# Replacements in a minibinder against an Activator of Hsp90 ATPase homologue

The target was the Activator of Hsp90 ATPase homologue 1/2-like C-terminal domain-containing protein from Bdellovibrionota.

Target sequence: MEPIKSGSKQSATHKGSTPHSKLLVIDRQYDVPVEKLFAAFSSPEALKQWWWPEGIYTDHVEWEFRNGGRYYINMKGYEQGGGGMAGSIEEVVENERIVMTDQFANERGQPISAKEANMPGEWPEKGYITFEFESHGKERSGFTLSQEGIPNELQAECIQGWSQSFDKLQNYLKGSTSQH

Starting binder sequence: MSLSEEMRERVRALIEGFPFYLHMGPEDVRERVRNFLSDYDVPEEDVEEILDEAVELVEELRRR

Structure prediction before any mutation:
Amino acid sequence: MEPIKSGSKQSATHKGSTPHSKLLVIDRQYDVPVEKLFAAFSSPEALKQWWWPEGIYTDHVEWEFRNGGRYYINMKGYEQGGGGMAGSIEEVVENERIVMTDQFANERGQPISAKEANMPGEWPEKGYITFEFESHGKERSGFTLSQEGIPNELQAECIQGWSQSFDKLQNYLKGSTSQH
Amino acid sequence: MSLSEEMRERVRALIEGFPFYLHMGPEDVRERVRNFLSDYDVPEEDVEEILDEAVELVEELRRR
């Protein structure tokens, strides 16, 4: 059986990968134009304000925001902070879509396995995250997050983490809290 | 290793892997860890002990 596709944002590991896990999906709406919402993803300075859940932050963002770019966002906010999230930005379509891989990373920004990161559950070698943006008129917009590779028993925790991050994103977009 | 011993290790990894736990009160910690354990056949008396240990772990990590 031949590979299903080339050039698609879907990876060969998505189809037929094991273990097979439920797709994590989160919808969010904001009172800003889609251009402002999307800009919050294009800037390391913006990402520092909202990317990690409540109580956690980054002080080091590598963010090559283009097709084939690399990224690393470190995680801080408690005494043993270190490591973070890394991967590649597979696709960027301005104001419409971001597709990126998702891997655990050590303090040097190098991908590591979930076992090396001491995470429970069975994780693929890399996950995939898709943000699909939509305009809802000139003063409203939203996105749908889709994430592959989250172990089923960890879906609730990952949803909680993203929800906290997206609440911080709302505060950032309002401008009244973005100066922290 | 028993299932309960394995789950204690997984609960520690869960809490350490999701630092937002450090900002939860004890009732929320217990609820979320109970939900995590519900996918396994852990004896109920062991579940309660693991929940107590999870709360203590969060409090210990918060002090750091």
């Amino acid at each position: 059986m031949e590979p299903i596709k080339s050039g698609s944002k879907q990876s060969a590991t998505h189809k037929g990968s094991t273990p097979h896990s439920k797709l994590l999906v989160i919808d969010r709406q904001y009172d800003v134009p889609v251009e402002k919402l999307f800009a919050a993803f294009s800037s390391p300075e913006a990402l520092k304000q909202w990317w990690w859940p409540e109580g956690i932050y980054t002080d080091h963002v590598e963010w090559e925001f283009r097709n084939g770019g690399r990224y690393y966002i470190n995680m801080k906010g408690y005494e043993q902070g270190g490591g973070g999230m890394a991967g590649s930005i597979e696709e960027v379509v301005e104001n419409e879509r971001i597709v990126m891989t998702d891997q655990f990373a050590n303090e040097r920004g190098q991908p590591i396995s979930a076992k090396e990161a001491n995470m429970p559950g069975e994780w693929p070698e890399k996950g995939y995250i898709t943000f699909e943006f939509e305009s809802h008129g000139k003063e409203r917009s939203g996105f749908t997050l889709s994430q592959e590779g989250i172990p089923n028993e960890l879906q609730a925790e990952c949803i909680q983490g993203w929800s906290q991050s997206f609440d911080k994103l709302q505060n950032y977009l309002k401008g009244s809290t973005s100066q922290h | 290793m028993s299932l309960s011993e394995e789950m204690r290790e997984r609960v520690r990894a869960l809490i350490e892997g999701f630092p937002f736990y450090l900002h939860m009160g004890p009732e929320d910690v217990r609820e979320r860890v109970r939900n995590f354990l519900s996918d396994y056949d852990v004896p109920e008396e062991d579940v309660e002990e693991i929940l107590d240990e999870a709360v203590e772990l969060v409090e210990e990590l918060r002090r750091r």

None of these binders was made or assayed; all structures and binding effects are computed predictions.

## P19Y/Y21L

The first variant placed P19Y/Y21L in binder helix 2. Its predicted binding strength was far lower than that of the starting sequence, which remained the working design. Binder Pro19 had rested against target Ile56, Met75 and Tyr78, and binder Tyr21 had hydrogen-bonded to target Glu157. The variant had no reliable pose, so crowding by tyrosine and leucine's lack of a hydroxyl were only possible causes.

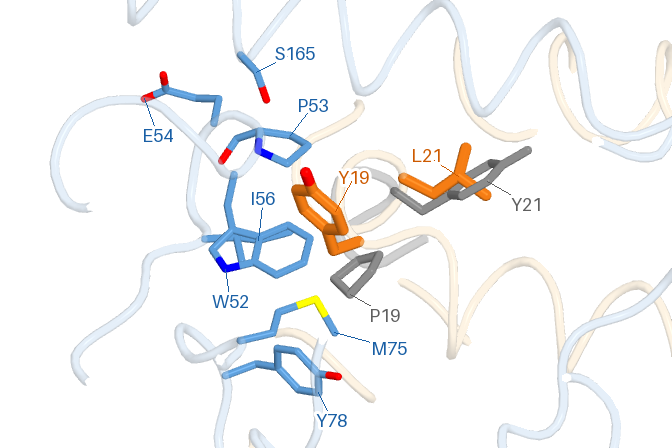
P19Y/Y21L laid onto the earlier pose near target Ile56, Met75 and Tyr78, with old side chains gray, new ones orange and target residues blue. The close-ups each come from a single predicted structure, whose polar contacts are dashed; the discussion ignores those that don't recur across predictions.

## F20M/N35S

F20M/N35S, in helices 2 and 3, seemed not to matter for predicted binding and was not adopted. Binder Met20 kept phenylalanine's contacts with target Glu157 and Gln160, though not Gly161, suggesting that another large nonpolar residue could serve. Binder Ser35 gave up a marginal contact with target Ala156, and binder Arg32 lost its hydrogen bond to that residue's backbone.

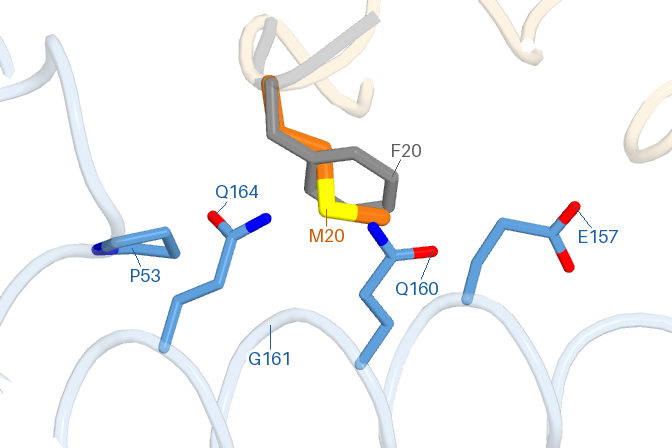
F20M beside target Glu157, Gln160 and Gly161.

## L14A/R32K

Under L14A/R32K, in helices 1 and 3, computed binding was far worse, and the pair was discarded. Binder Leu14 had lain against target Pro120 and Glu157, while binder Arg32 had formed a salt bridge with Glu157 and a hydrogen bond to the target backbone. No dependable pose emerged. Alanine's smaller surface or lysine's more limited hydrogen bonding could have been responsible.

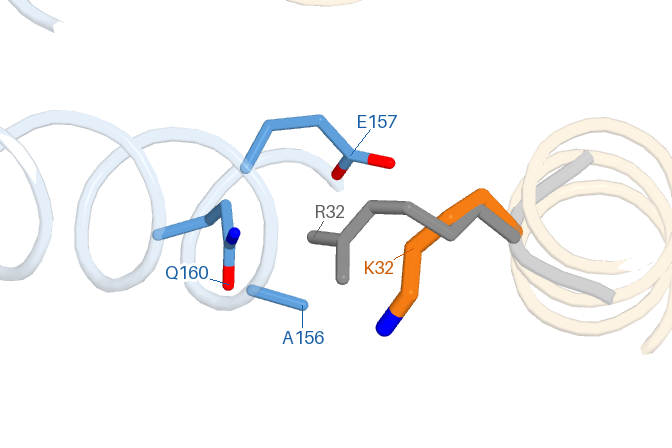
R32K laid onto the earlier pose near target Ala156, Glu157 and Gln160.

## P19T

Modelled binding strength for P19T alone fell far below that of the working design, so proline stayed. The variant could not be placed with confidence. Proline's compact ring probably suited the hydrophobic patch of target Ile56, Met75 and Tyr78 better than polar threonine, and may also have steadied the start of binder helix 2.

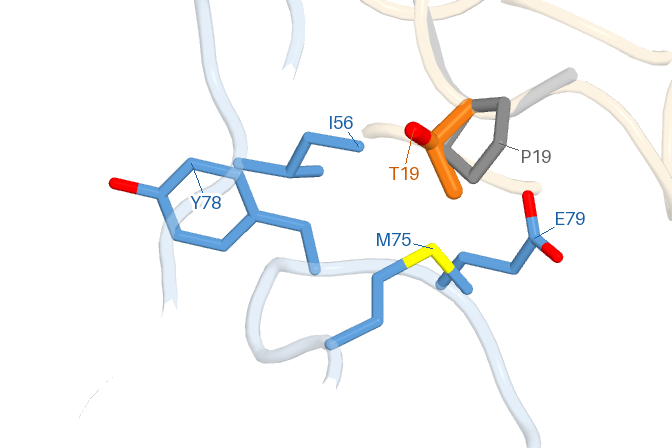
P19T with target Ile56, Met75 and Tyr78.

## F20R

F20R, in helix 2, appeared to hurt predicted binding and was rejected. Binder Phe20 had covered target Glu157, Gln160 and Gly161. In a different pose, Arg20 formed a salt bridge with target Glu132 and a hydrogen bond with target Thr144. These new polar contacts apparently did not repay the loss of the original fit.

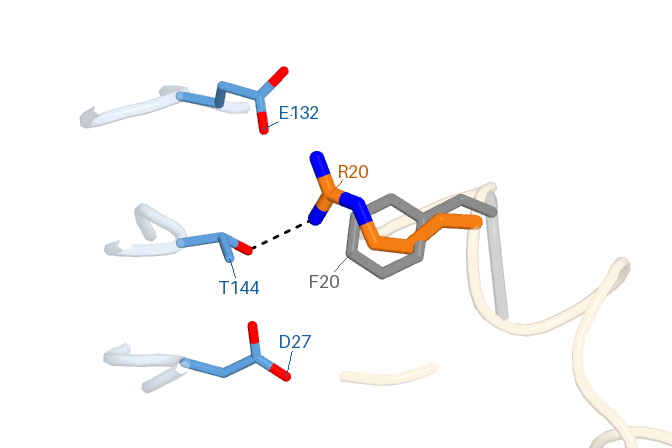
F20R near target Glu132 and Thr144, with the old binder laid onto the new pose.

## L14F

With L14F in helix 1, binding was predicted to be much worse, and leucine was retained. The variant yielded no trustworthy pose. Its rigid aromatic ring may have been too bulky for the space leucine occupied against target Pro120 and Glu157.

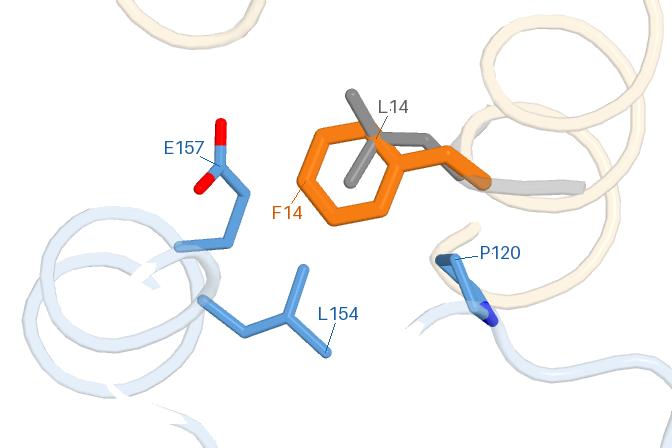
L14F laid onto the earlier pose near target Pro120, Leu154 and Glu157.

## L14R/F20N

Expected binding strength for L14R/F20N was far lower than for the working design, which stood unchanged. Both replacements put polar groups where hydrophobic binder residues had flanked target Glu157. Burying such groups is costly, but the pose was uncertain and their separate effects were unknown.

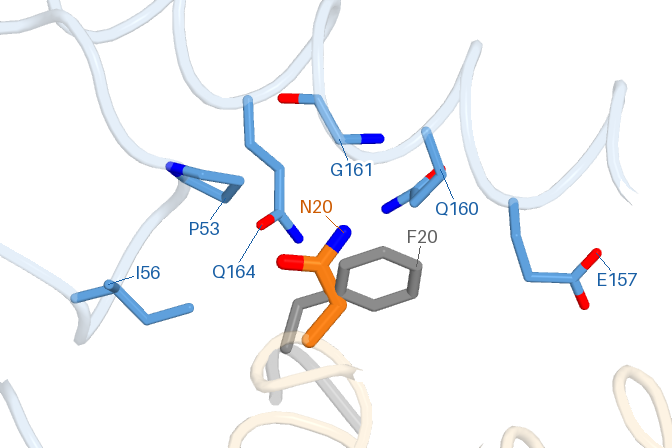
F20N laid onto the earlier pose near target Glu157, Gln160 and Gly161.

## F18V/R64E

The loop replacements F18V/R64E seemed to harm computed binding severely and were dropped. Binder Phe18 had touched target Met119, Glu157 and Cys158, and binder Arg64 had met target Glu79. Valine may have been too short, or glutamate repelled by Glu79; no reliable pose was available to support either explanation.

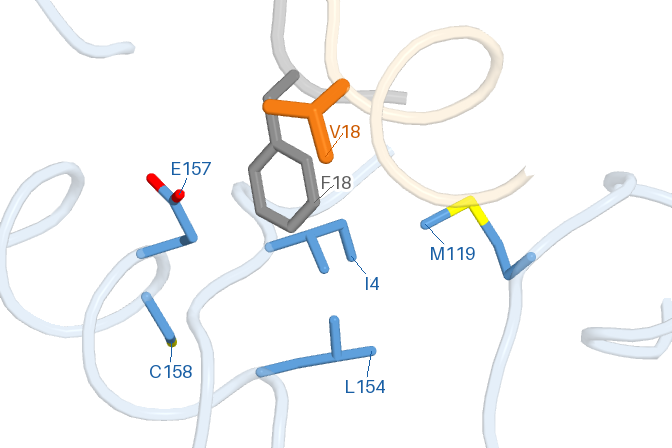
F18V among target Met119, Glu157 and Cys158.

## A13L/R64N

Under A13L/R64N, in helix 1 and at the C terminus, predicted binding was essentially unaffected, and neither was kept. The pose shifted, but binder Leu13 met target Asn118 and Pro120 as alanine had, while binder Asn64 only grazed target Glu79. This suggested that position 13 had room to spare and that the terminal arginine was dispensable.

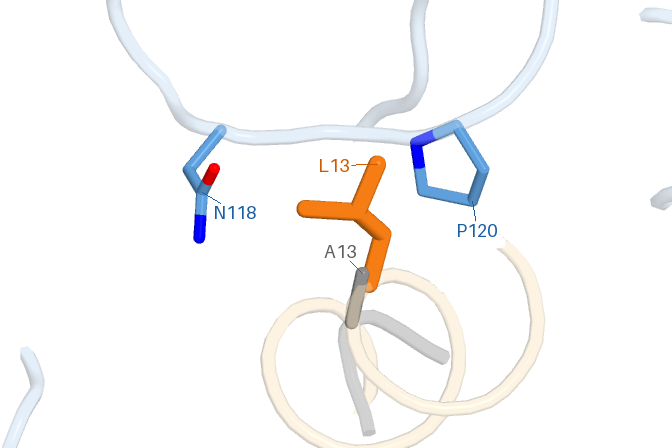
A13L beside target Asn118 and Pro120.

## G17N

Computed binding strength for G17N, at the end of helix 1, was much lower, so the working design kept glycine. Binder Gly17 had only brushed target Met119, and the variant lacked a credible pose, so contacts did not explain the loss. In this sequence, a side chain may have crowded the interface or strained the backbone.

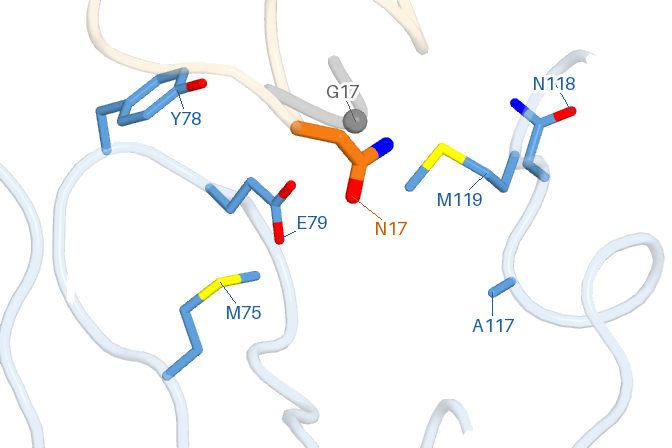
G17N near target Tyr78, Asn118 and Met119.

## G17Q/R64E

G17Q/R64E appeared to hurt modelled binding greatly and was set aside. Again the binder could not be positioned reliably. Glutamine added bulk near target Met119, and glutamate reversed the charge facing target Glu79; either might have contributed.

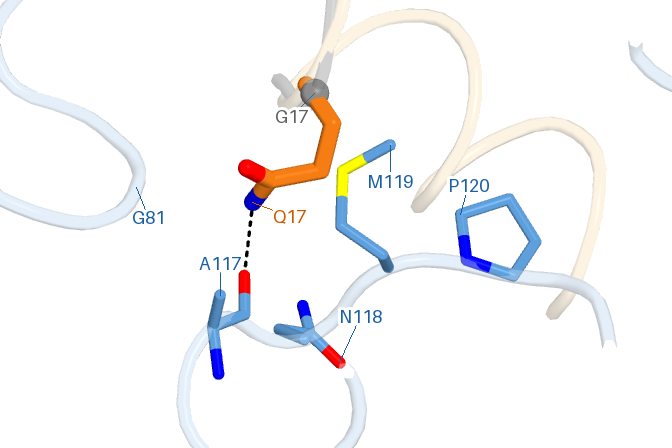
G17Q near target Ala117, Asn118 and Met119.

## A13Q/E16Q

Under A13Q/E16Q, both in helix 1, predicted binding was better, and the variant became the working design. Binder Gln13 kept alanine's contact with target Pro120 and hydrogen-bonded to target Asn118, previously the partner of binder Glu16. Binder Gln16 instead made a backbone hydrogen bond with target Tyr78. Neutral amides plausibly suited these target loops, although neither replacement was tested alone.

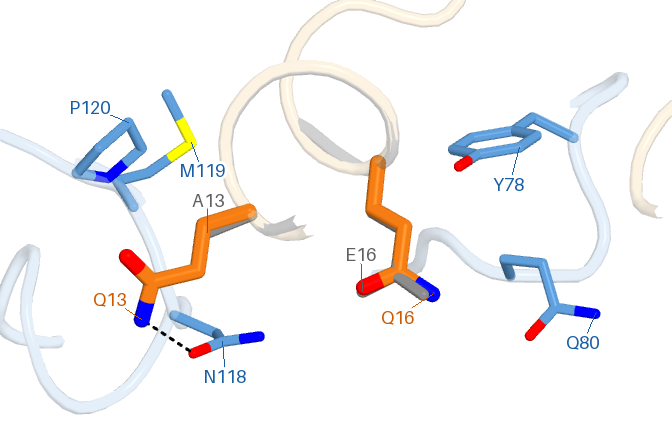
A13Q/E16Q near target Tyr78, Asn118 and Pro120, with the old binder laid onto the new pose.

## L14I/Y40N

Predicted binding strength for L14I/Y40N was lower than for the new working design, and the pair was rejected. Binder Leu14 had by now touched only target Glu157; in a shifted pose, Ile14 also reached target Pro120 and Leu154. Binder Asn40, in a loop, lost tyrosine's packing against target Thr13 and His14. That loss, or isoleucine's weaker preference for helices, may have outweighed the added contacts.

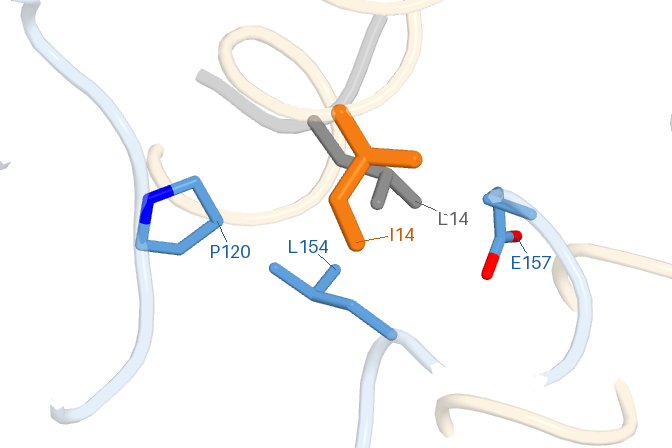
L14I beside target Pro120, Leu154 and Glu157.

## D39Y

D39Y, in helix 3, seemed to help computed binding greatly and was carried forward. Binder Asp39 had shared a backbone-to-backbone hydrogen bond with target Lys15, whereas Tyr39 lay against target Asn152 and Glu153. Binder Phe36 gained contact with target Pro120, and binder Arg32 exchanged its hydrogen bond to the target Ala156 backbone for one to target Gln160. A broad, neutral ring probably suited the surface around acidic Glu153 better than a carboxylate did.

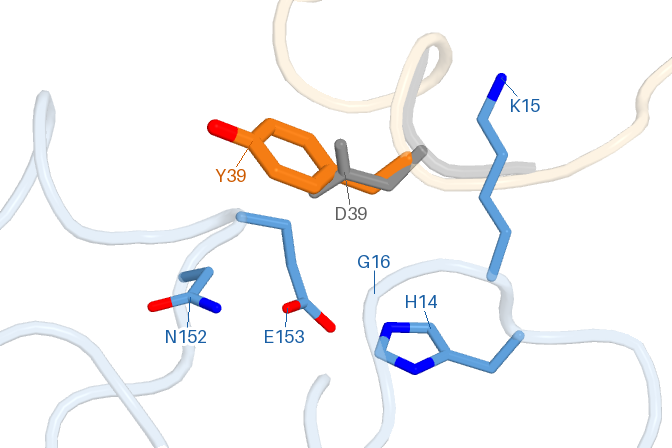
D39Y with target Lys15, Asn152 and Glu153.

## I15G/Y39F

With I15G/Y39F, in helices 1 and 3, modelled binding was far worse, and neither was retained. The contacts did not show why: binder Gly15 preserved a backbone hydrogen bond to target Tyr78, and binder Phe39 still met target Asn152 and Glu153. Glycine may have loosened its helix, or the tyrosine hydroxyl may have mattered.

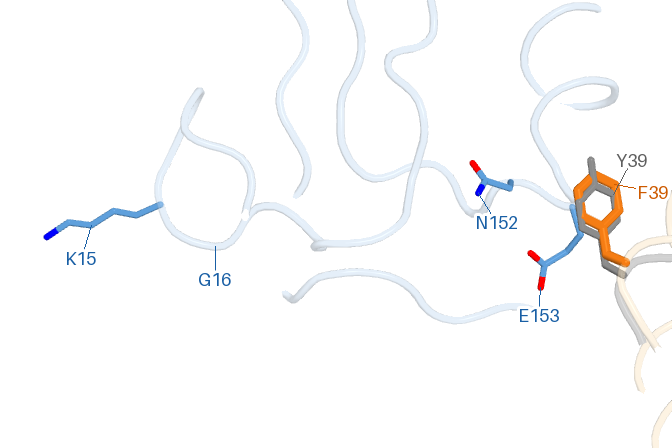
Y39F beside target Asn152 and Glu153.

## R10A/G17N

Expected binding strength for R10A/G17N, both in helix 1, was higher, and the pair entered the working design. Binder position 10 remained at the fringe of target Pro120. Where glycine had scarcely reached the target, binder Asn17 hydrogen-bonded to the backbone of target Asn118 and rested on target Met119. The pose shifted, costing binder Gln13 its hydrogen bond to Asn118 and binder Phe18 its contact with target Cys158.

G17N alone had been strongly disfavored in the starting sequence. Its effect therefore seemed to depend on R10A, on the replacements adopted in between, or on both.

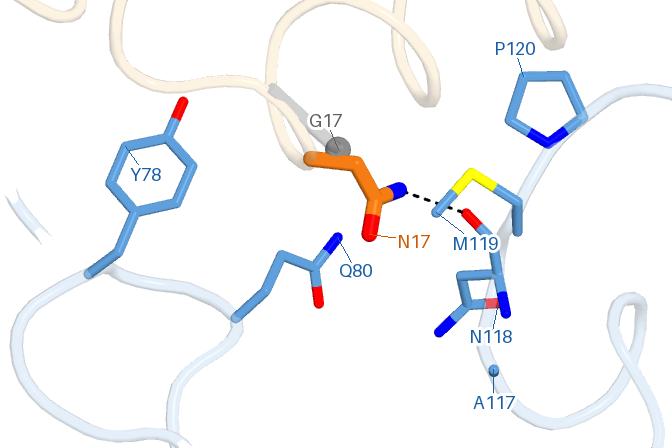
G17N with target Tyr78, Asn118, Met119 and Pro120.

## F18I/P19M

F18I/P19M, where a loop entered helix 2, appeared to damage predicted binding badly and was discarded. Binder Ile18 lost phenylalanine's contact with target Met119, while binder Met19 still touched target Ile56 and Tyr78. As the pose shifted, binder Tyr21 gained packing against target Glu157, but binder Leu14 lost it. Binder Ile15 also lost its backbone hydrogen bond to target Tyr78, and binder Phe20 left target Gln164. The original pair may thus have positioned its neighbors.

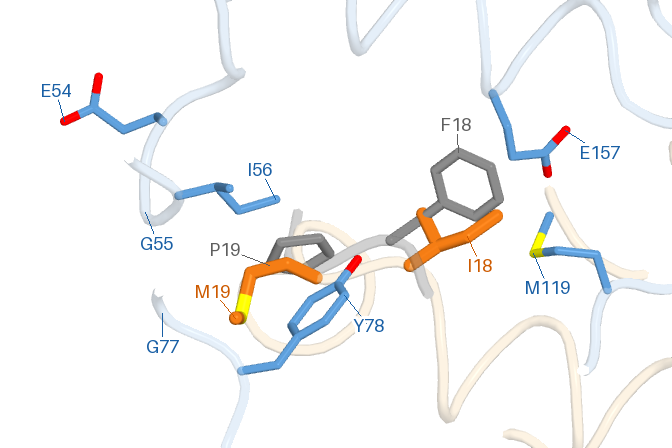
F18I/P19M near target Ile56, Tyr78, Met119 and Glu157.

## A10G/F18H

Under A10G/F18H, computed binding was far worse, and the working design was kept. No convincing pose was found. Histidine offered a smaller, more polar ring where binder Phe18 had met target Met119 and Glu157, and glycine could have destabilized binder helix 1, even though Ala10 had made little contact with the target.

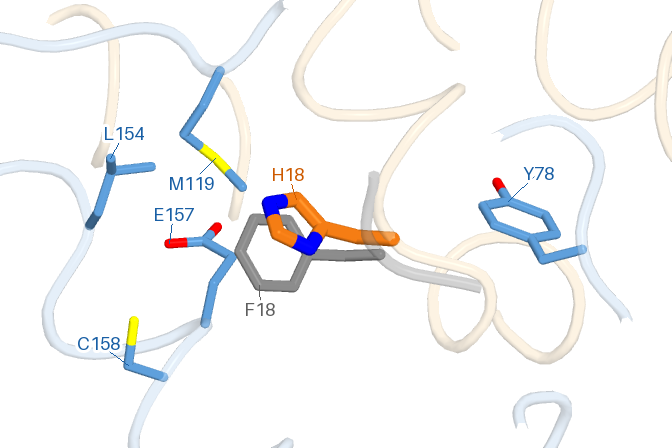
F18H laid onto the earlier pose near target Met119, Glu157 and Cys158.

## R10A/A13Q/E16Q/G17N/D39Y

The best design overall carried R10A/A13Q/E16Q/G17N/D39Y. It had a confidently modelled interface and was predicted to bind far better than the starting sequence.

Final binder sequence: MSLSEEMREAVRQLIQNFPFYLHMGPEDVRERVRNFLSYYDVPEEDVEEILDEAVELVEELRRR

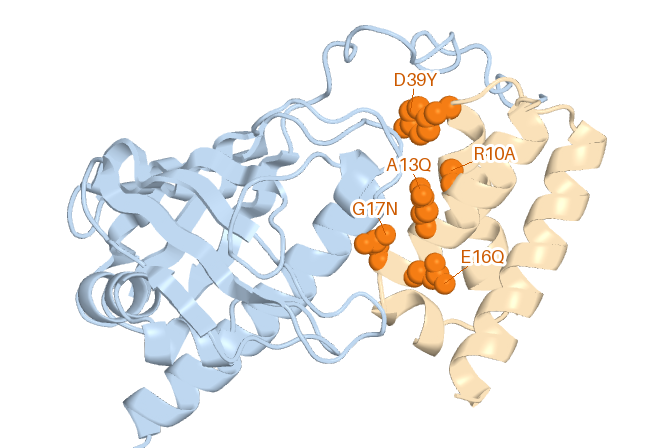
The final complex, with the target pale blue, the binder pale orange and side chains that differ from the start as orange spheres.

The predictions favored a nonpolar center on the binder: Leu14, Phe18 and Phe20 around target Glu157, with Phe18 also reaching target Met119, and compact Pro19 against target Ile56 and Tyr78. Methionine appeared tolerable at binder position 20. Around this center, binder Tyr21, Arg32 and Tyr40 supplied hydrogen bonds to target Glu157, Gln160 and Glu153, respectively.

The surface near target Glu153 favored aromatic binder residues at 36, 39 and 40, and D39Y was the only gain traced to a single replacement. The target loops bearing Tyr78 and Asn118 favored neutral amides at binder positions 13, 16 and 17, although these arrived in pairs and Asn17 depended on its context.

The predictions argued against replacing binder Pro19, or placing phenylalanine at 14 or arginine at 20. Less directly, because the evidence came from paired replacements, they also disfavored smaller or polar residues at 18, glutamate at 64, new glycines in helix 1, and the loss of Leu14, Tyr21 or Arg32.